Scientist: This site mixes greasy phenylalanines with acidic side chains, lysines and exposed loop backbone, so a binder has to cover nonpolar surface while finding partners for the polar groups beside it. The target is a phosphopantetheine attachment protein from Paenibacillus elgii, and the binder is a nanobody, numbered sequentially along its chain.

Target: MLEERKDIRDSVLQILKEIISVDDAINRDDFLGEHGLDSIKAVSLIVSLEEHFDITFDDGELLFENFSSINNIQEMINKKFEDKSF

Starting nanobody: QVQLVETGGGLVQAGGSLRLSCVASGGTSSIAKVGWFRQAPGKERDFVAGILIRNGITYYQDSVKGRFTISRDNAKNTVYLQMNSLKPEDTAVYYCKAQIKSLRTGRIVDDVWGRGTLVTVSS

The two are predicted to dock like this:
Amino acid sequence: MLEERKDIRDSVLQILKEIISVDDAINRDDFLGEHGLDSIKAVSLIVSLEEHFDITFDDGELLFENFSSINNIQEMINKKFEDKSF
Amino acid sequence: QVQLVETGGGLVQAGGSLRLSCVASGGTSSIAKVGWFRQAPGKERDFVAGILIRNGITYYQDSVKGRFTISRDNAKNTVYLQMNSLKPEDTAVYYCKAQIKSLRTGRIVDDVWGRGTLVTVSS
Repeated sequence: MLEERKDIRDSVLQILKEIISVDDAINRDDFLGEHGLDSIKAVSLIVSLEEHFDITFDDGELLFENFSSINNIQEMINKKFEDKSF
Repeated sequence: QVQLVETGGGLVQAGGSLRLSCVASGGTSSIAKVGWFRQAPGKERDFVAGILIRNGITYYQDSVKGRFTISRDNAKNTVYLQMNSLKPEDTAVYYCKAQIKSLRTGRIVDDVWGRGTLVTVSS
């Protein structure tokens, strides 16, 4: 089984499939609200992302618009990897 | 306390390869992520690559994709950076950083840096 070369997008998509109705054809910029993501499901998404990626979103980052597309979600996660603060 | 030590830096010709090691000691079960950063002379420290310790998910700066590979050996508490096709622009001090999570809450609570290892790529 090939377990190691998972990128962030593939993991985000797998998490989204567990929460809303999306498939592999979804575009990175598509508005997830049109695919069933509402405020309640966004909480589930945030919890799953924090668990899966071992990240902690700051209170100021917990805005629905930050999680409204795969590209938005990926950007949020990228920032956690790129953080160079001491 | 988590401590990180980088090794494997040195002088290499353009097109060559080096493997850096980041060896962790102390409370290593609290390490959530390890990242490599680099600082060229006169520049800010910049992200290079990162890996999640739990599941092996990786992320790379665009300029190193396809040339650098980050990996881990959890039994040795070591994260590696394999650097291939090196360019003079890769010359920098390379640092590893560990993001530390609270084992009680699971939240990221601290960062630890290594002291750095110098990589010089000559043309």

Colleague: Every structure and every effect on binding here is a computed prediction, with nothing measured. Each round is compared with the best design so far.

Scientist: Take R107→S in the binder's CDR3. The arginine only grazes target T56.

Colleague: Predicted binding is much weaker, and the variant has no reliable placement on the target. Such a light contact doesn't explain so large a loss.

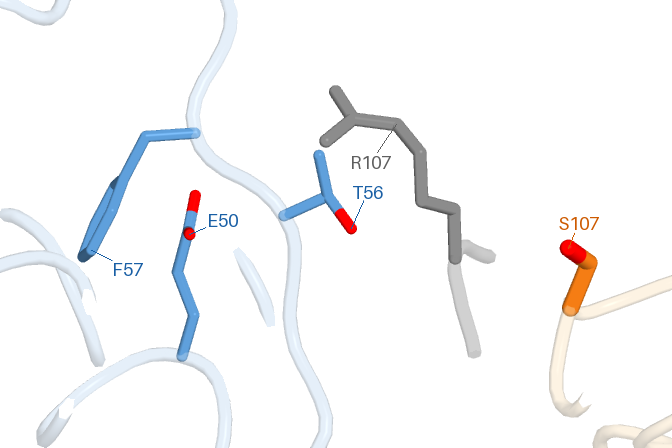
Binder R107→S near target E50, T56 and F57, with the old side chain gray, the new one orange and target residues blue. Here and below, any dashes link polar atoms that lie close in one sampled model; the text counts only contacts that most of the models share.

Scientist: In CDR2, N55 hydrogen-bonds to the backbone of target H52. What does N55→V do?

Colleague: The predicted effect is strongly negative, leaving the pose uncertain. Valine has no side-chain amide, so it presumably gives up that bond.

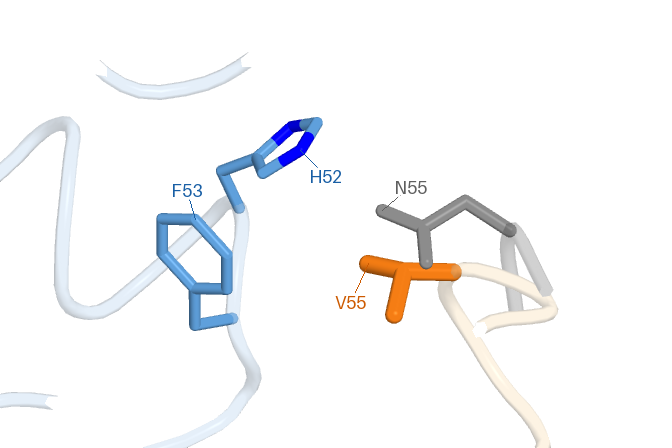
Binder N55→V beside target H52 and F53.

Scientist: And Y59→F? This CDR2 tyrosine lies against target I8, N78, F81 and E82, hydrogen-bonding to N78 and E82.

Colleague: Predicted binding falls sharply, and no convincing complex emerges. Only the hydroxyl is removed, which suggests that the ring needs a polar group here.

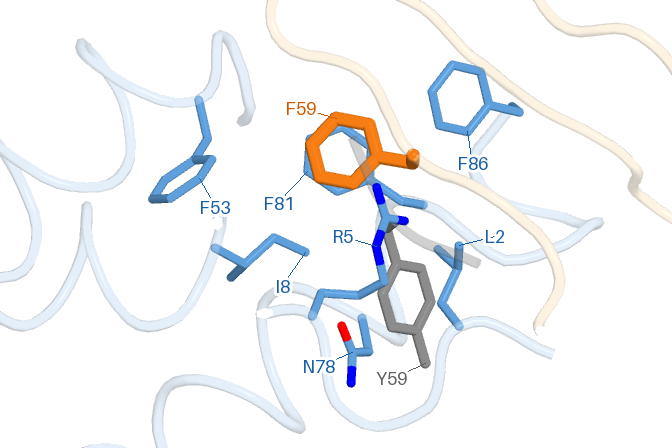
Binder Y59→F with target I8, F53, N78 and F81.

Scientist: What about I108→Y in CDR3, where the backbone hydrogen-bonds to target T56?

Colleague: It has a large negative predicted effect, with no dependable pose. Tyrosine keeps the same backbone groups, so that contact alone can't explain it. The bulkier ring may displace the loop.

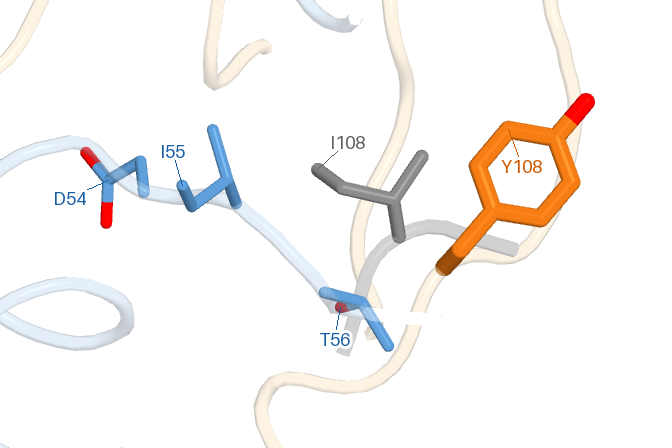
Binder I108→Y overlaid on the earlier pose, near target D54, I55 and T56.

Scientist: L52 in CDR2 rests on target F53 and F81. How does L52→V fare?

Colleague: Far weaker binding is predicted, and the docking is uncertain. Valine may be too short to reach the aromatic patch.

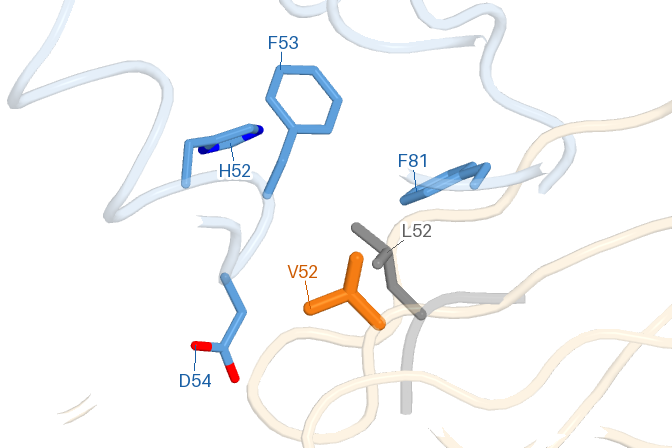
Binder L52→V facing target F53, D54 and F81.

Scientist: Then L52→F, replacing the same leucine against those phenylalanines?

Colleague: The predicted effect is heavily negative, again without a trustworthy pose. With both a smaller and a larger hydrophobe losing, shape probably matters as much as greasiness.

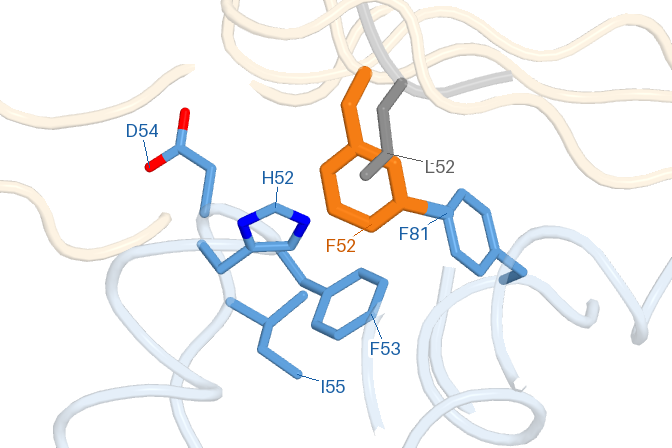
Binder L52→F facing target F53, I55 and F81.

Scientist: Consider R54→K in CDR2. The arginine hydrogen-bonds to the backbone of target E51 and H52, leans on H52 and forms a salt bridge with target D54.

Colleague: Predicted binding is stronger, making this the best design so far. Lysine keeps the salt bridge, the E51 bond and the H52 packing, loses the H52 bond, and lies against target D54. Binder L52 trades target F81 for D54, and binder I57 gains target D7. The slimmer cation may let the loop settle while preserving the charge pairing.

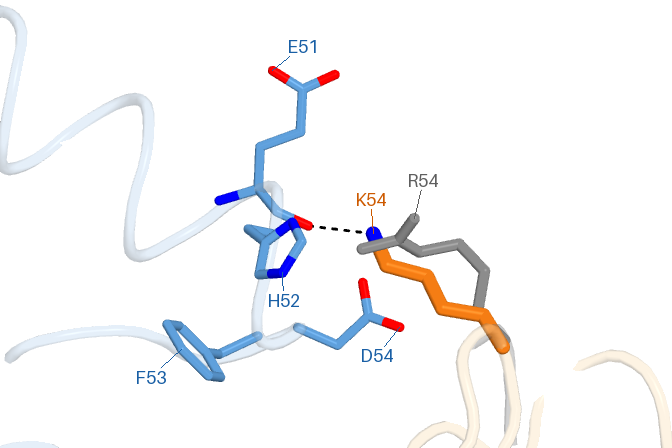
Binder R54→K with target E51, H52, F53 and D54.

Scientist: With K54 in place, what about I57→N together with D111→T? I57 contacts target K6, D7, I8, H52 and F53, while D111 in CDR3 sits near the like-charged target D83.

Colleague: Together they make predicted binding much weaker, with no settled pose. Lost nonpolar packing at 57 could outweigh any relief of repulsion, but the substitutions can't be separated.

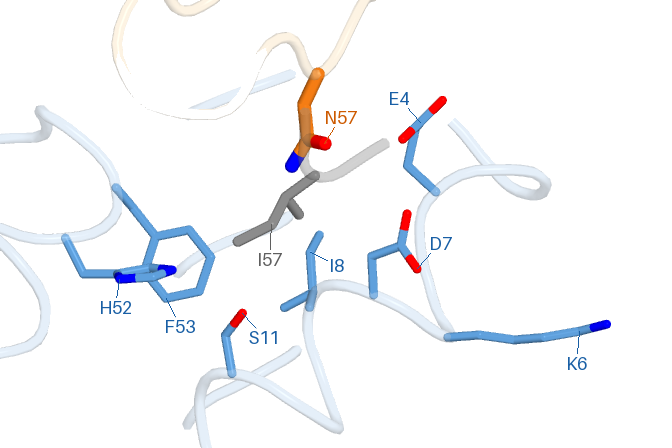
Binder I57→N among target K6, D7, I8, H52 and F53.

Scientist: N55 still bonds to the backbone of target H52. What happens with N55→P?

Colleague: The predicted effect is large and negative, and the binder can't be placed with confidence. Like valine, proline lacks the amide, and it may also strain the loop.

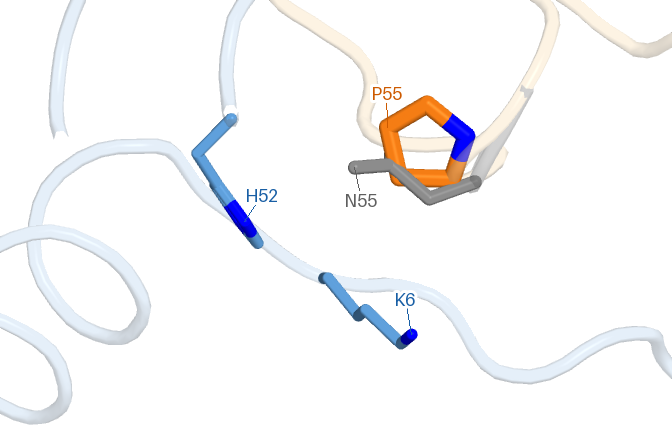
Binder N55→P overlaid on the earlier pose, near target K6 and H52.

Scientist: Suppose L52→W comes with Y59→F. The leucine now touches target F53 and D54, and the tyrosine keeps its packing and its bonds to target N78 and E82.

Colleague: Predicted binding drops steeply, with no credible pose. Y59→F already does that alone in the starting design, so tryptophan's share is unknown.

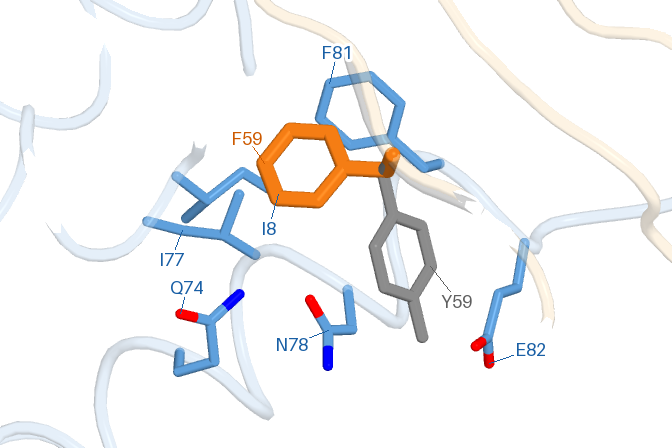
Binder Y59→F overlaid on the earlier pose, near target I8, N78, F81 and E82.

Scientist: How about I57→Y alone, where isoleucine meets target K6, D7, I8, H52 and F53?

Colleague: That gives a strongly negative predicted effect and an unresolved pose. A long, rigid ring may not fit among so many neighbours.

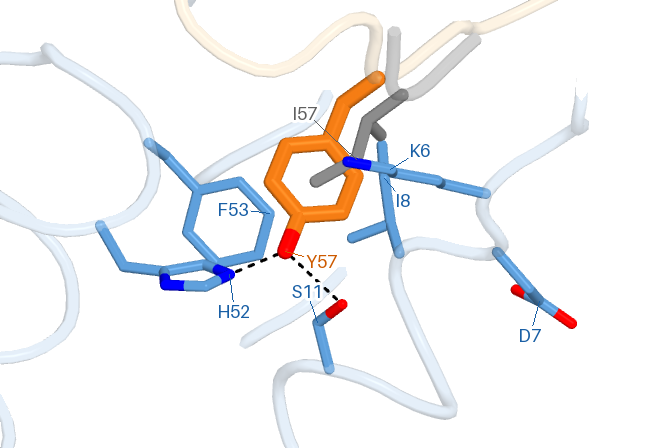
Binder I57→Y among target K6, D7, I8, H52 and F53.

Scientist: And L52→R, at the leucine touching target F53 and D54?

Colleague: Binding is predicted to be far weaker, with no reliable arrangement. Although an acid is nearby, a long charged side chain probably suits the phenylalanine surface poorly.

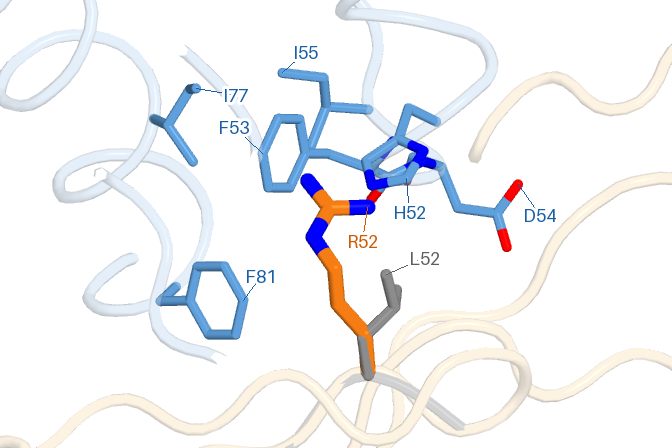
Binder L52→R overlaid on the earlier pose, near target F53, D54 and F81.

Scientist: What does D111→W do to the aspartate sitting close to target D83?

Colleague: The predicted effect is positive, and the substitution is carried forward. Tryptophan lies against target S85 and F86 and hydrogen-bonds to their backbone, although binder R72 now approaches the like-charged target K6. The gain plausibly comes from removing repulsion while covering the target's tail.

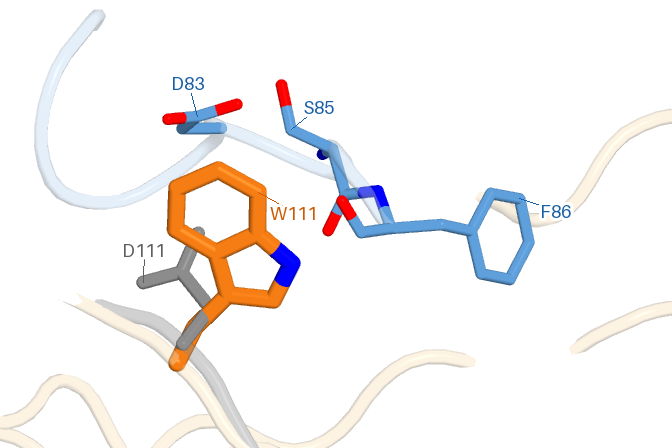
Binder W111, replacing aspartate, with target D83, S85 and F86.

Scientist: In this design with K54 and W111, L52 still touches target F53 and D54. What does L52→V do here?

Colleague: As before, predicted binding is much weaker and the pose doubtful. The changes elsewhere apparently don't make up for the shorter reach.

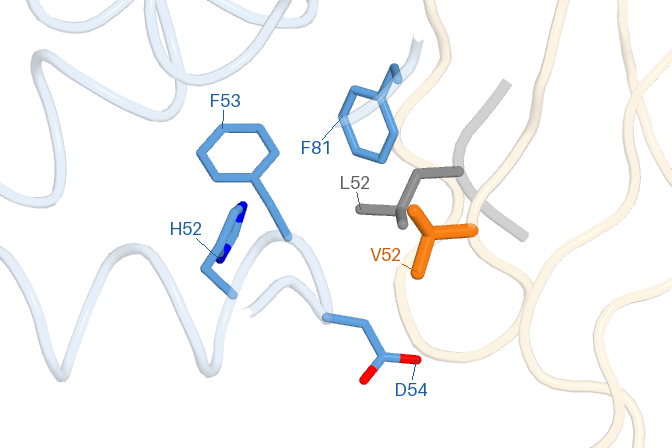
Binder L52→V near target H52, F53, D54 and F81.

Scientist: Take A32→N in CDR1 with G50→Q in CDR2. The alanine sits against target D54, and the glycine just brushes target F81.

Colleague: The pair has a large negative predicted effect and yields no clear pose. Both add bulk, so crowding is plausible, but either could be responsible.

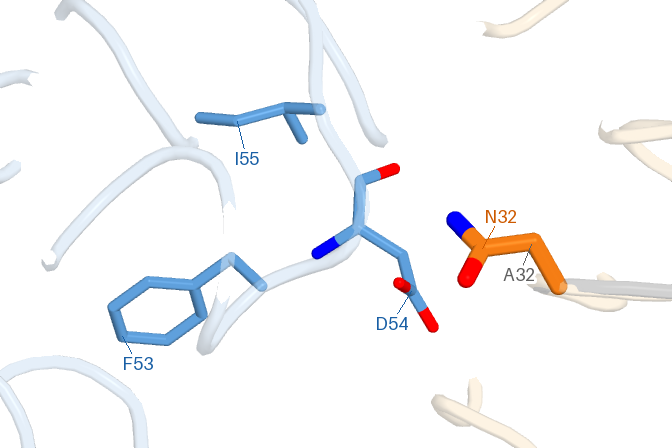
Binder A32→N overlaid on the earlier pose, near target F53, D54 and I55.

Scientist: What about I51→V with Y59→H, both in CDR2? I51 hardly meets target F81. Y59 lies against target I8, N78, F81 and E82 and bonds to N78 and E82.

Colleague: Stronger binding is predicted, so this becomes the best design so far. V51 stays marginal, while H59 keeps tyrosine's packing and hydrogen-bond partners, as a polar ring can and phenylalanine cannot. Binder K97 gains a bond to the backbone of target S85, while W111 loses its backbone bonds and its F86 contact. These shifts don't clearly explain the gain, and neither substitution can be credited alone.

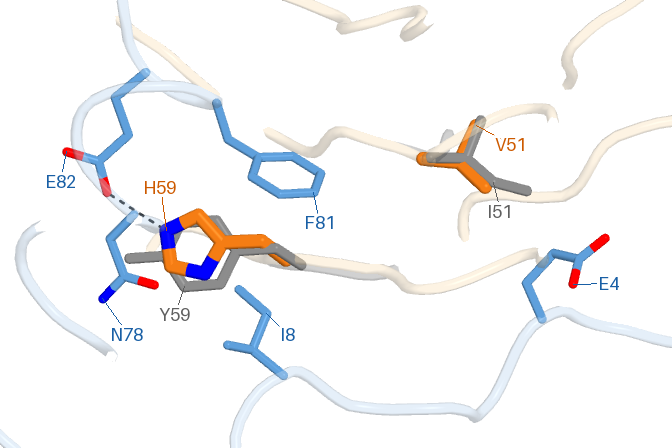
Binder Y59→H and I51→V with target I8, N78, F81 and E82.

Scientist: I57 now rests on target D7, I8 and F53. How does I57→F fare?

Colleague: The predicted effect is sharply negative, with no secure pose. Since tyrosine also loses, ring bulk is a likelier problem than the hydroxyl.

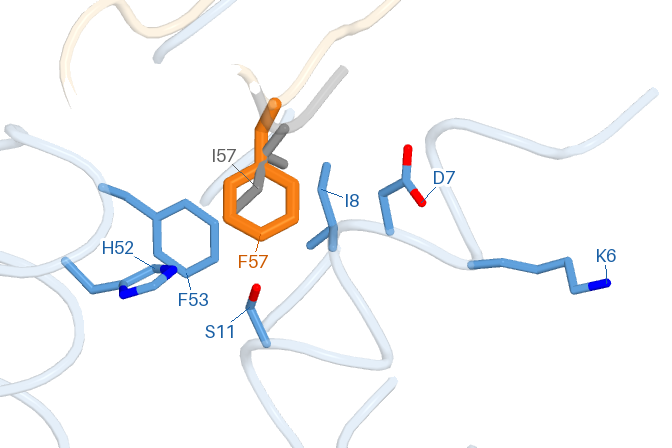
Binder I57→F among target D7, I8, H52 and F53.

Scientist: Which design comes out best overall?

Colleague: The one carrying I51→V, R54→K, Y59→H and D111→W. Its predicted binding is much stronger than at the start, though the modelled interface is only moderately confident.

Final nanobody: QVQLVETGGGLVQAGGSLRLSCVASGGTSSIAKVGWFRQAPGKERDFVAGVLIKNGITHYQDSVKGRFTISRDNAKNTVYLQMNSLKPEDTAVYYCKAQIKSLRTGRIVDWVWGRGTLVTVSS

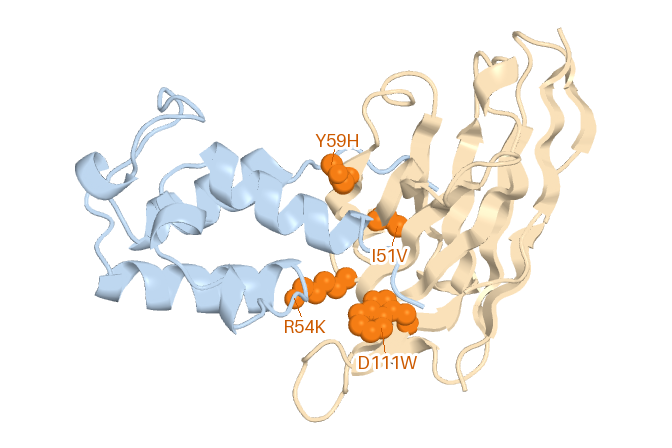
The whole final complex, with the target pale blue, the binder pale orange and side chains that differ from the start as orange spheres.

Scientist: So what does this target want from a binder?

Colleague: The predictions favor a closely fitted CDR2, with medium aliphatic side chains, L52 and I57, around target F53. They favor lysine at 54 facing target D54, the N55 amide for the backbone of target H52, and a hydrogen-bonding ring at 59 for target N78 and E82. In CDR3 they favor tryptophan over an acid at 111, and keeping R107 and I108 near target T56.

Untested positions also carry the modelled interface. Binder K33, K97 and Q99 bond to target backbone, and K101 pairs with target D54. Framework F37, F47 and W113 cover the target's C-terminal stretch, while E44 and D46 pair with target K84.

The predictions argue against shrinking, enlarging or charging position 52, putting aromatic rings at 57, or removing the polar group at 55 or 59. Adding bulk at 32 and 50 together is also disfavored.